Researcher: The target is a Gfo/Idh/MocA-like oxidoreductase C-terminal domain-containing protein, from Bacteria, and the binder is a minibinder of 67 residues.
Target sequence: MAEGKPIISSSGMRFAKEFAPYHGATHEFGALRTVFATMAKKWETYGIHALESIYPIVGPGFVSVRNTGTYERNVVHLKHSRGIDVVITTTADQIGGSGFITLAGTEGGVTLRSQDTYTAFKAQLESYVGFLRTGTPPVPFAQTRELMQLVIAGIESREAGGAEILLSSFGA
Starting binder, the first parent: GRITVADVFAKHARKLARARRERRPLLTTVAAYIDENGNKRIIVEFMLGDDDTEVIDFEVTQEELNQ
Structures and outcomes alike are computed: a model predicts each complex, and its confidence in the interface stands in for binding, which nobody has measured.
Rate the first mutation, isoleucine in place of Tyr33: does it help, hurt or do nothing?

Modeller: It hurts, and the predicted loss is large, so the parent stays. Tyr33 is in the binder's first strand, where its side chain packs against the target's Ile7, in a loop. With isoleucine there, the model no longer places the residue with any confidence, so no replacement contact can be read. Isoleucine is greasy enough for Ile7 but has no aromatic ring, and that may be what is missed.

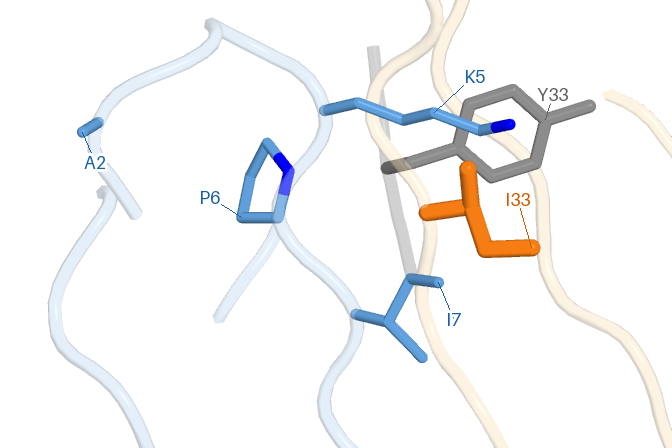
Close-up of isoleucine in place of Tyr33, with the old side chain in gray, the new one in orange and the target's Ala2, Lys5, Pro6 and Ile7 in blue. Only one of the repeated predictions is pictured each time, with dashes for its possible hydrogen bonds; only those that persist from model to model count as bonds in the text.

Researcher: Next is lysine in place of Arg41, in the binder's second strand. Does it favour or disfavour binding to the target?

Modeller: It disfavours binding, strongly, according to the prediction, and the parent is kept. The contacts don't tell us why. Arg41 only grazes the target's Leu132, and lysine keeps the positive charge, so on paper this is a mild swap. Yet the model loses its confident placement of the residue. I would record the result and leave the cause open.

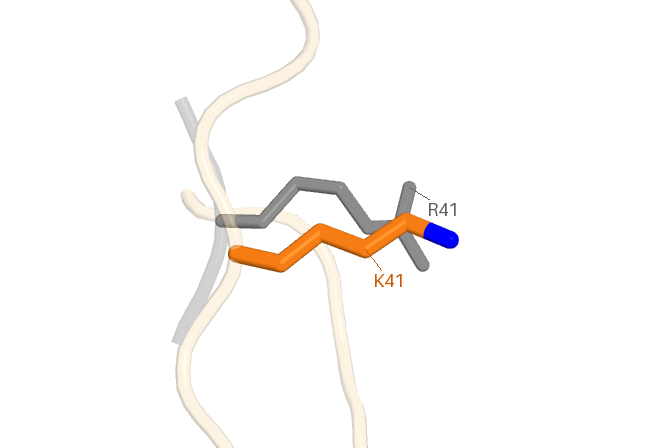
Close-up of lysine in place of Arg41, where no target residue is close enough to be drawn.

Researcher: Is the candidate with serine in place of Ala31 a better binder than the parent?

Modeller: No, the two are predicted to be on par, so the parent is unchanged. Ala31 is in the first strand and packs on the target's Ser9. Serine makes the same contact, and elsewhere the binder's Ile42 picks up packing on the target's Tyr128. Serine is barely larger than alanine, and its hydroxyl sits beside another serine, so it is probably just tolerated here.

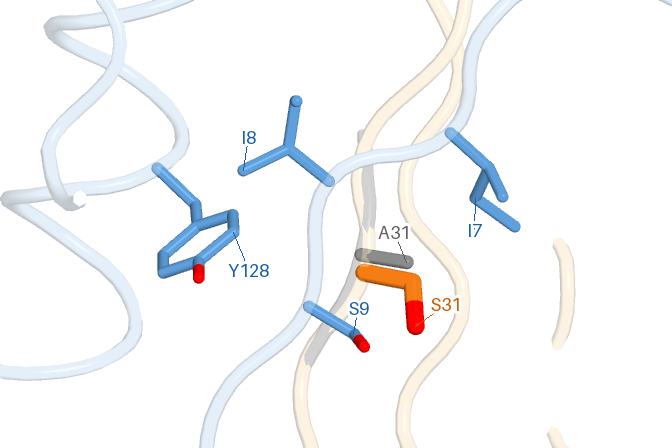
Close-up of serine in place of Ala31, near the target's Ile7, Ile8, Ser9 and Tyr128.

Researcher: This candidate carries two mutations, tyrosine in place of Ile34 and tyrosine in place of Val44. How should it be ranked against the parent?

Modeller: Far below the parent, by prediction, and it is not carried forward. Ile34, in the first strand, has only marginal contact with the target's Ala2, Glu3 and Lys5. Val44, in the second strand, packs on the target's Phe121. Neither tyrosine is placed confidently. Tyrosine is much bulkier than valine and adds a polar hydroxyl, which could disturb the packing on Phe121, but the mutations arrive together and the damage can't be assigned to either.

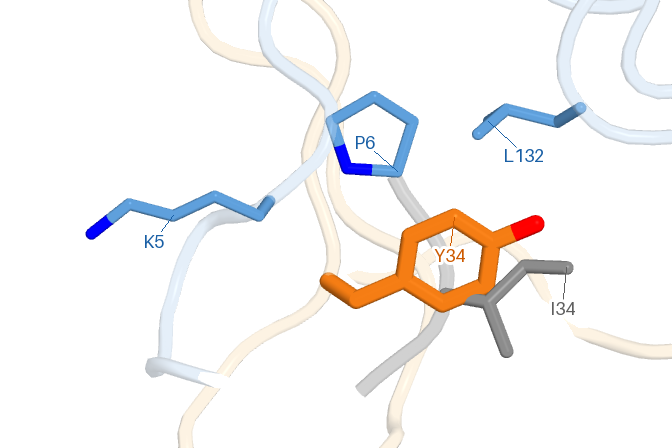
Close-up of tyrosine in place of Ile34, near the target's Lys5, Pro6 and Leu132.

Researcher: Another pair: leucine in place of Val30 and phenylalanine in place of Lys40. How does that candidate stack up against the parent?

Modeller: Behind it, by a clear predicted margin, so the parent remains. Val30, in the first strand, pairs backbone to backbone with the target's Ser10 and packs on Gln124 and Tyr128. Lys40, in the second strand, uses its side chain to hydrogen-bond the backbone of Leu132 and also packs on that residue. Neither replacement has a trustworthy position. Phenylalanine can't make lysine's side-chain hydrogen bond, a plausible part of the cost, though the leucine may contribute as well.

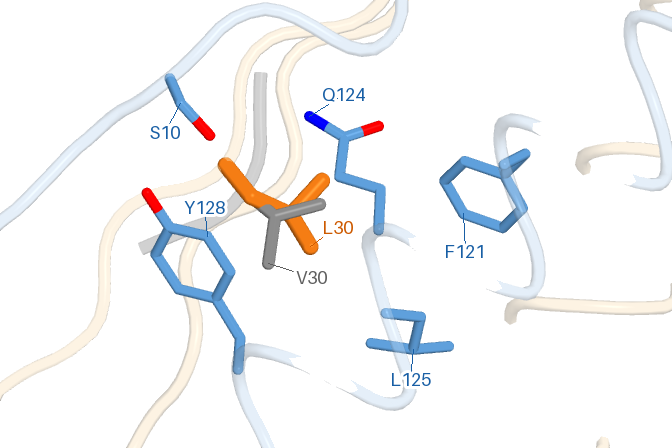
Close-up of leucine in place of Val30, near the target's Ser10, Phe121, Gln124, Leu125 and Tyr128.

Researcher: Is tyrosine in place of Leu65 worth pursuing for binding?

Modeller: No, it is predicted to bind worse, and the parent stands. Leu65 is in the binder's second helix, near the end of the chain. Its side chain packs on the target's Leu132, while its backbone hydrogen-bonds to Arg133. Once tyrosine is there, the model is unsure where the residue goes, and neither contact can be counted on. A likely reason is that leucine suits a leucine neighbour better than a larger, partly polar ring does.

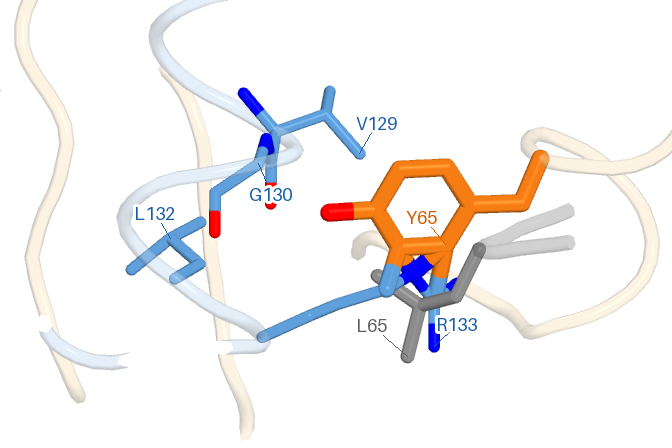
Close-up of tyrosine in place of Leu65, near the target's Val129, Gly130, Leu132 and Arg133.

Researcher: Rate leucine in place of Ala32: helpful, harmful or neutral?

Modeller: Harmful, with a large predicted drop, so it goes no further. Ala32 is in the first strand. Its backbone pairs with that of the target's Ile8, and its small side chain packs among Tyr128, Phe131 and Leu132. Leucine is just as nonpolar, but the model finds no dependable position for it. Size is the obvious suspect: three large target side chains already surround this spot, and there may be no room for more.

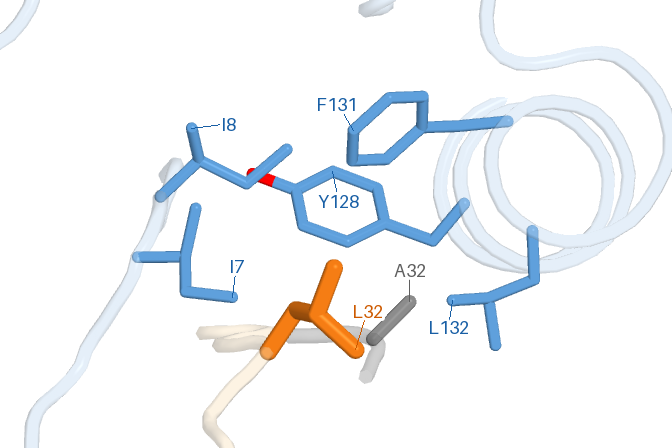
Close-up of leucine in place of Ala32, near the target's Ile7, Ile8, Tyr128, Phe131 and Leu132.

Researcher: What about phenylalanine in place of His12, in the first helix? Does it favour or disfavour binding?

Modeller: It favours binding, with a large predicted gain, and this candidate becomes the new parent. His12 packs on the target's Thr117, Tyr118 and Phe121, and Phe12 packs on the same three. What changes is the character of the contact: a nonpolar ring probably suits Tyr118 and Phe121 better than a more polar one. Elsewhere, Ile42 gains packing on Tyr128, while Ala32 loses its backbone pairing with Ile8, so the gain comes despite a lost hydrogen bond.

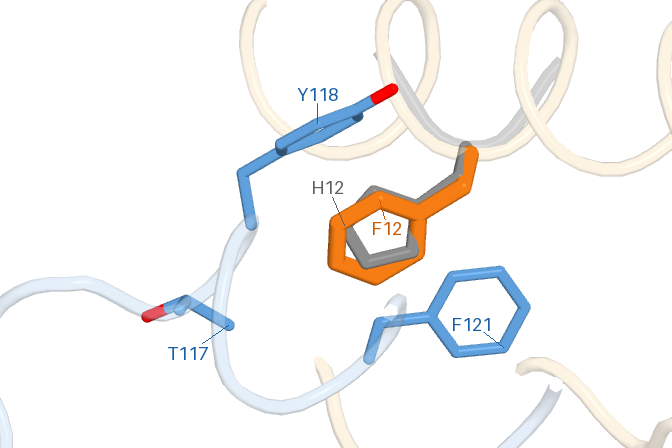
Close-up of phenylalanine in place of His12, against the target's Thr117, Tyr118 and Phe121.

Researcher: With Phe12 in the parent, is the candidate with phenylalanine in place of Leu27 a better binder?

Modeller: No, it's predicted to be a much poorer one, and the parent keeps its leucine. Leu27, in the first strand, packs on the target's Met13, Tyr46 and His49. Phe27 keeps all of those and adds Met39 and Ser98, so a tally of contacts would point the wrong way. Perhaps the rigid ring fills this site awkwardly, but the contacts themselves don't show the problem.

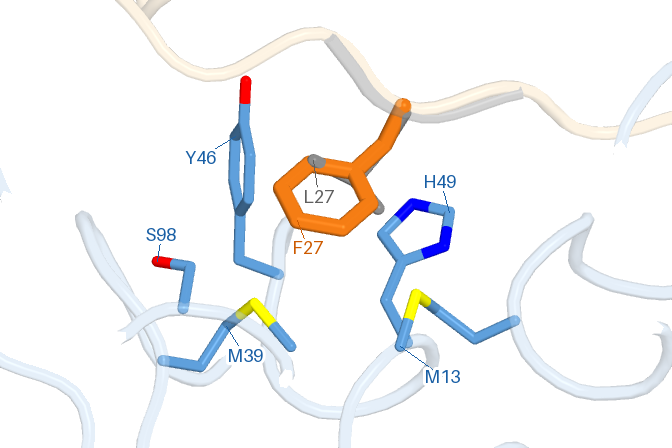
Close-up of phenylalanine in place of Leu27, near the target's Met13, Met39, Tyr46, His49 and Ser98.

Researcher: Staying at that position, how should methionine in place of Leu27 be ranked against the parent?

Modeller: Above the parent, by a clear predicted margin, so Met27 is carried forward. It holds on to Met13, Tyr46 and His49 and also reaches the target's Met39. Methionine is long, flexible and nonpolar, so it may extend to Met39 without the demands of a rigid ring. There is a small cost elsewhere, as Val8 in the first helix no longer packs on Leu125.

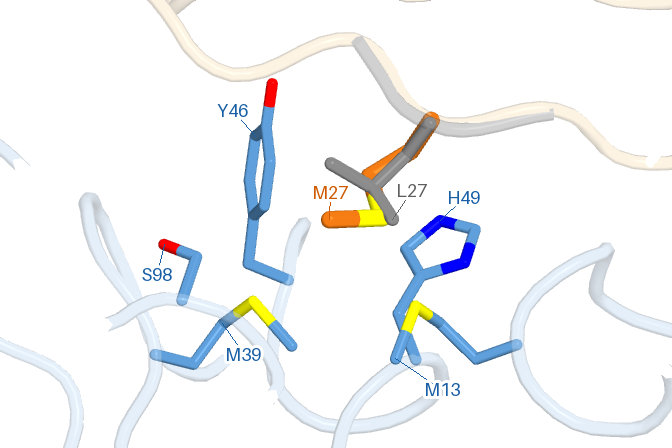
Close-up of methionine in place of Leu27, near the target's Met13, Met39, Tyr46, His49 and Ser98.

Researcher: How does tyrosine in place of Leu48, in the second strand, stack up against this parent?

Modeller: Roughly level in the predictions, so the parent is retained. Leu48 only brushes the target's Tyr46, and Tyr48 does no more. The shifts are elsewhere: Val8 packs on Leu125 again, and Pro25 packs on Ala40 and hydrogen-bonds through its backbone to Tyr46, while Phe9 loses Tyr118. A position with so little contact probably has little say in binding.

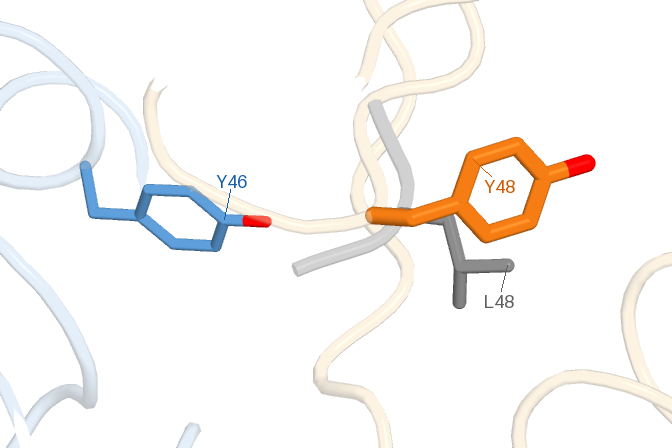
Close-up of tyrosine in place of Leu48, near the target's Tyr46.

Researcher: Is leucine in place of Thr28 worth pursuing?

Modeller: Not for binding; it's predicted to be far worse, and the parent keeps Thr28. This first-strand threonine pairs through its backbone with the target's Gly12, packs on Phe121, and hydrogen-bonds to Gln124 through both backbone and side chain. Leu28 keeps Gly12 and Phe121 but loses both links to Gln124. Leucine has no polar group to offer that glutamine, which is the likeliest reason. Ala32 pairs with Ile8 and Tyr33 packs on Ile7 in this model, but those gains don't rescue it. Phe46 also loses Phe121.

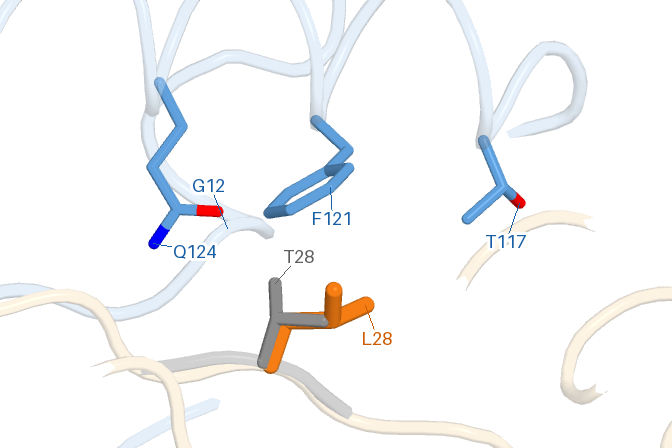
Close-up of leucine in place of Thr28, near the target's Gly12, Thr117, Phe121 and Gln124.

Researcher: Now a pair, leucine in place of Phe9 and methionine in place of Phe46. Does it help, hurt or leave things as they are?

Modeller: It helps, by a clear margin in the predictions, and both mutations enter the parent. Phe9, in the first helix, packs on the target's Tyr118, Phe121, Lys122 and Leu125; Leu9 gives up only Tyr118. In the second strand, Met46 packs on Phe121 just as Phe46 does. Around them, Val5 and Val8 gain packing on Leu125, and Ala13 gains Tyr118. Swapping two bulky rings for slimmer nonpolar chains may let these neighbours closer, but nothing separates one mutation's share from the other's.

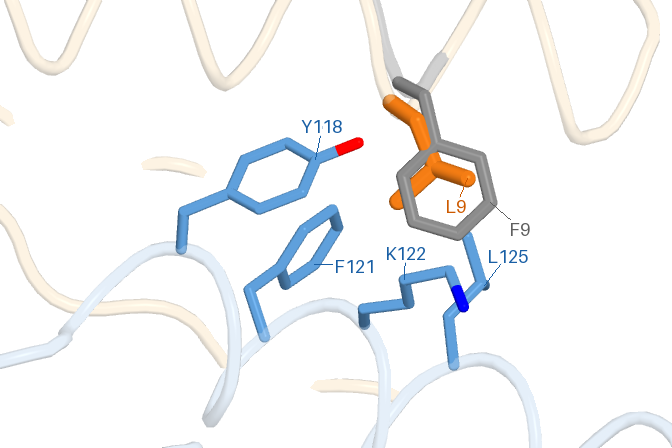
Close-up of leucine in place of Phe9, near the target's Tyr118, Phe121, Lys122 and Leu125.

Researcher: Aspartate in place of Arg20 reverses a charge in the first helix. Does it favour or disfavour binding?

Modeller: It does neither, as far as the prediction can tell, and the parent is unchanged. Arg20 lightly touches the target's Gln115 and Thr117, and Asp20 has no lasting contact at all. Met47 gains a backbone hydrogen bond to Tyr46. Since even a reversed charge makes no difference, this position probably lies at the margin of the interface.

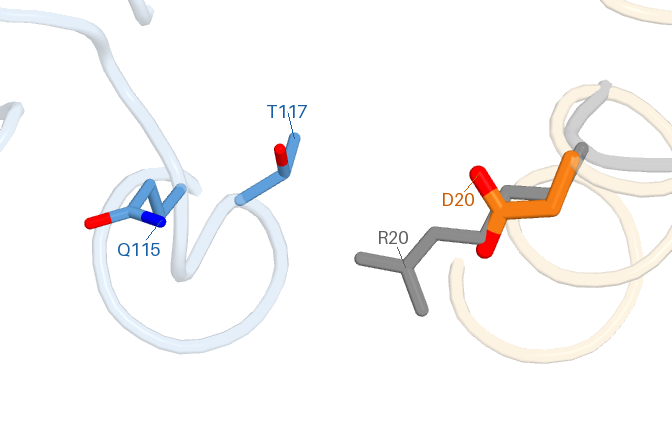
Close-up of aspartate in place of Arg20, near the target's Gln115 and Thr117.

Researcher: Back to position 28. Is the candidate with serine in place of Thr28 a better binder than the parent?

Modeller: No, they're predicted to be on par, so threonine stays. Ser28 reproduces every contact: the backbone pairing with Gly12, the packing on Phe121, and both hydrogen bonds to Gln124. Serine and threonine share a hydroxyl, and leucine lacks one. That fits the idea that the polar group matters here more than threonine's extra methyl.

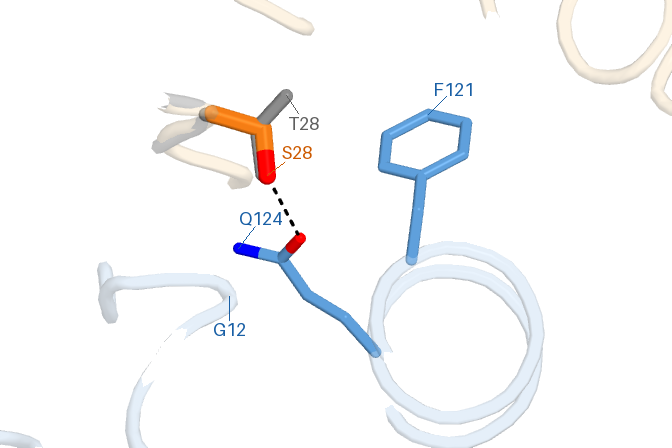
Close-up of serine in place of Thr28, near the target's Gly12, Phe121 and Gln124.

Researcher: And histidine in place of Arg41, where lysine was tried earlier? How should it rank against the parent?

Modeller: Level with the parent, by prediction, and the arginine is kept. His41 grazes Leu132 much as Arg41 does, and the one loss is Ala32's packing on Tyr128. This doesn't clear up the lysine result. Histidine is a bigger change in character yet costs nothing, so a simple charge argument fails.

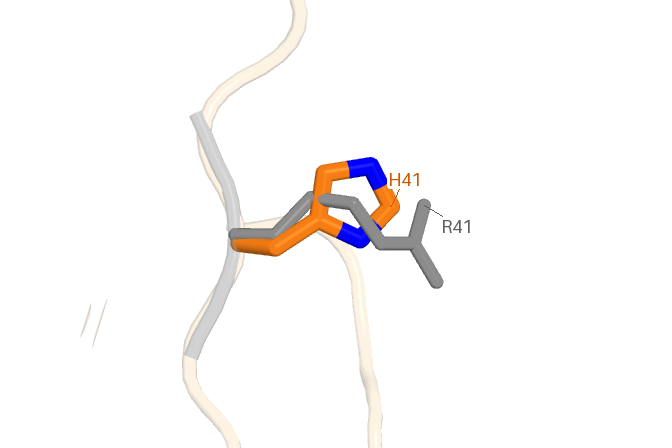
Close-up of histidine in place of Arg41, where no target residue is close enough to be drawn.

Researcher: Which design stands at the end, and how does it compare with the start?

Modeller: The best is the parent with Leu9, Phe12, Met27 and Met46, and it is predicted to be far better than the starting design.
Final binder: GRITVADVLAKFARKLARARRERRPLMTTVAAYIDENGNKRIIVEMMLGDDDTEVIDFEVTQEELNQ

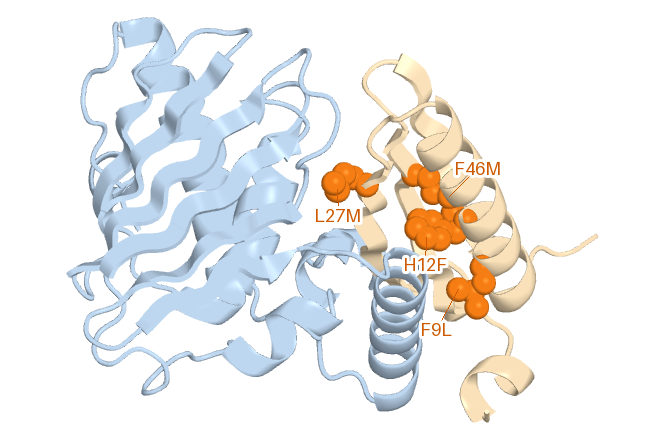
The whole final complex, with the target in pale blue, the binder in pale orange and the side chains that differ from the start as orange spheres.

Researcher: So what does this target want from a binder?

Modeller: The predictions favour a nonpolar first helix, with Val5, Val8, Leu9, Phe12, Ala13 and Leu16 lying along the target helix that holds Thr117, Tyr118, Phe121 and Leu125. Position 12 is the clearest case, with phenylalanine well ahead of histidine. Leucine at 9 and methionine at 46 look good together, though their separate merits are unknown.

In the first strand, each position has its own needs. Position 27 favours a flexible nonpolar chain, with methionine ahead of leucine and phenylalanine well behind. Position 28 needs a small side chain with a hydroxyl, to serve Gln124. Position 31 accepts alanine or serine, position 32 should stay small, and tyrosine is the safer choice at 33.

Around Leu132, keep Leu65, and be wary of replacing Lys40, whose side chain bonds to the target's backbone; it was only tested alongside a change at Val30. Val44 carries a similar caution, having been tested only with Ile34.

Positions 20 and 48 look free to vary, so they could serve other goals, such as solubility. Position 41 takes histidine but not lysine, for no visible reason. Above all, avoid extra bulk in tight places, avoid losing a polar partner for Gln124, and don't judge a mutation by how many contacts it adds: Phe27 gains some and is still predicted to be much worse.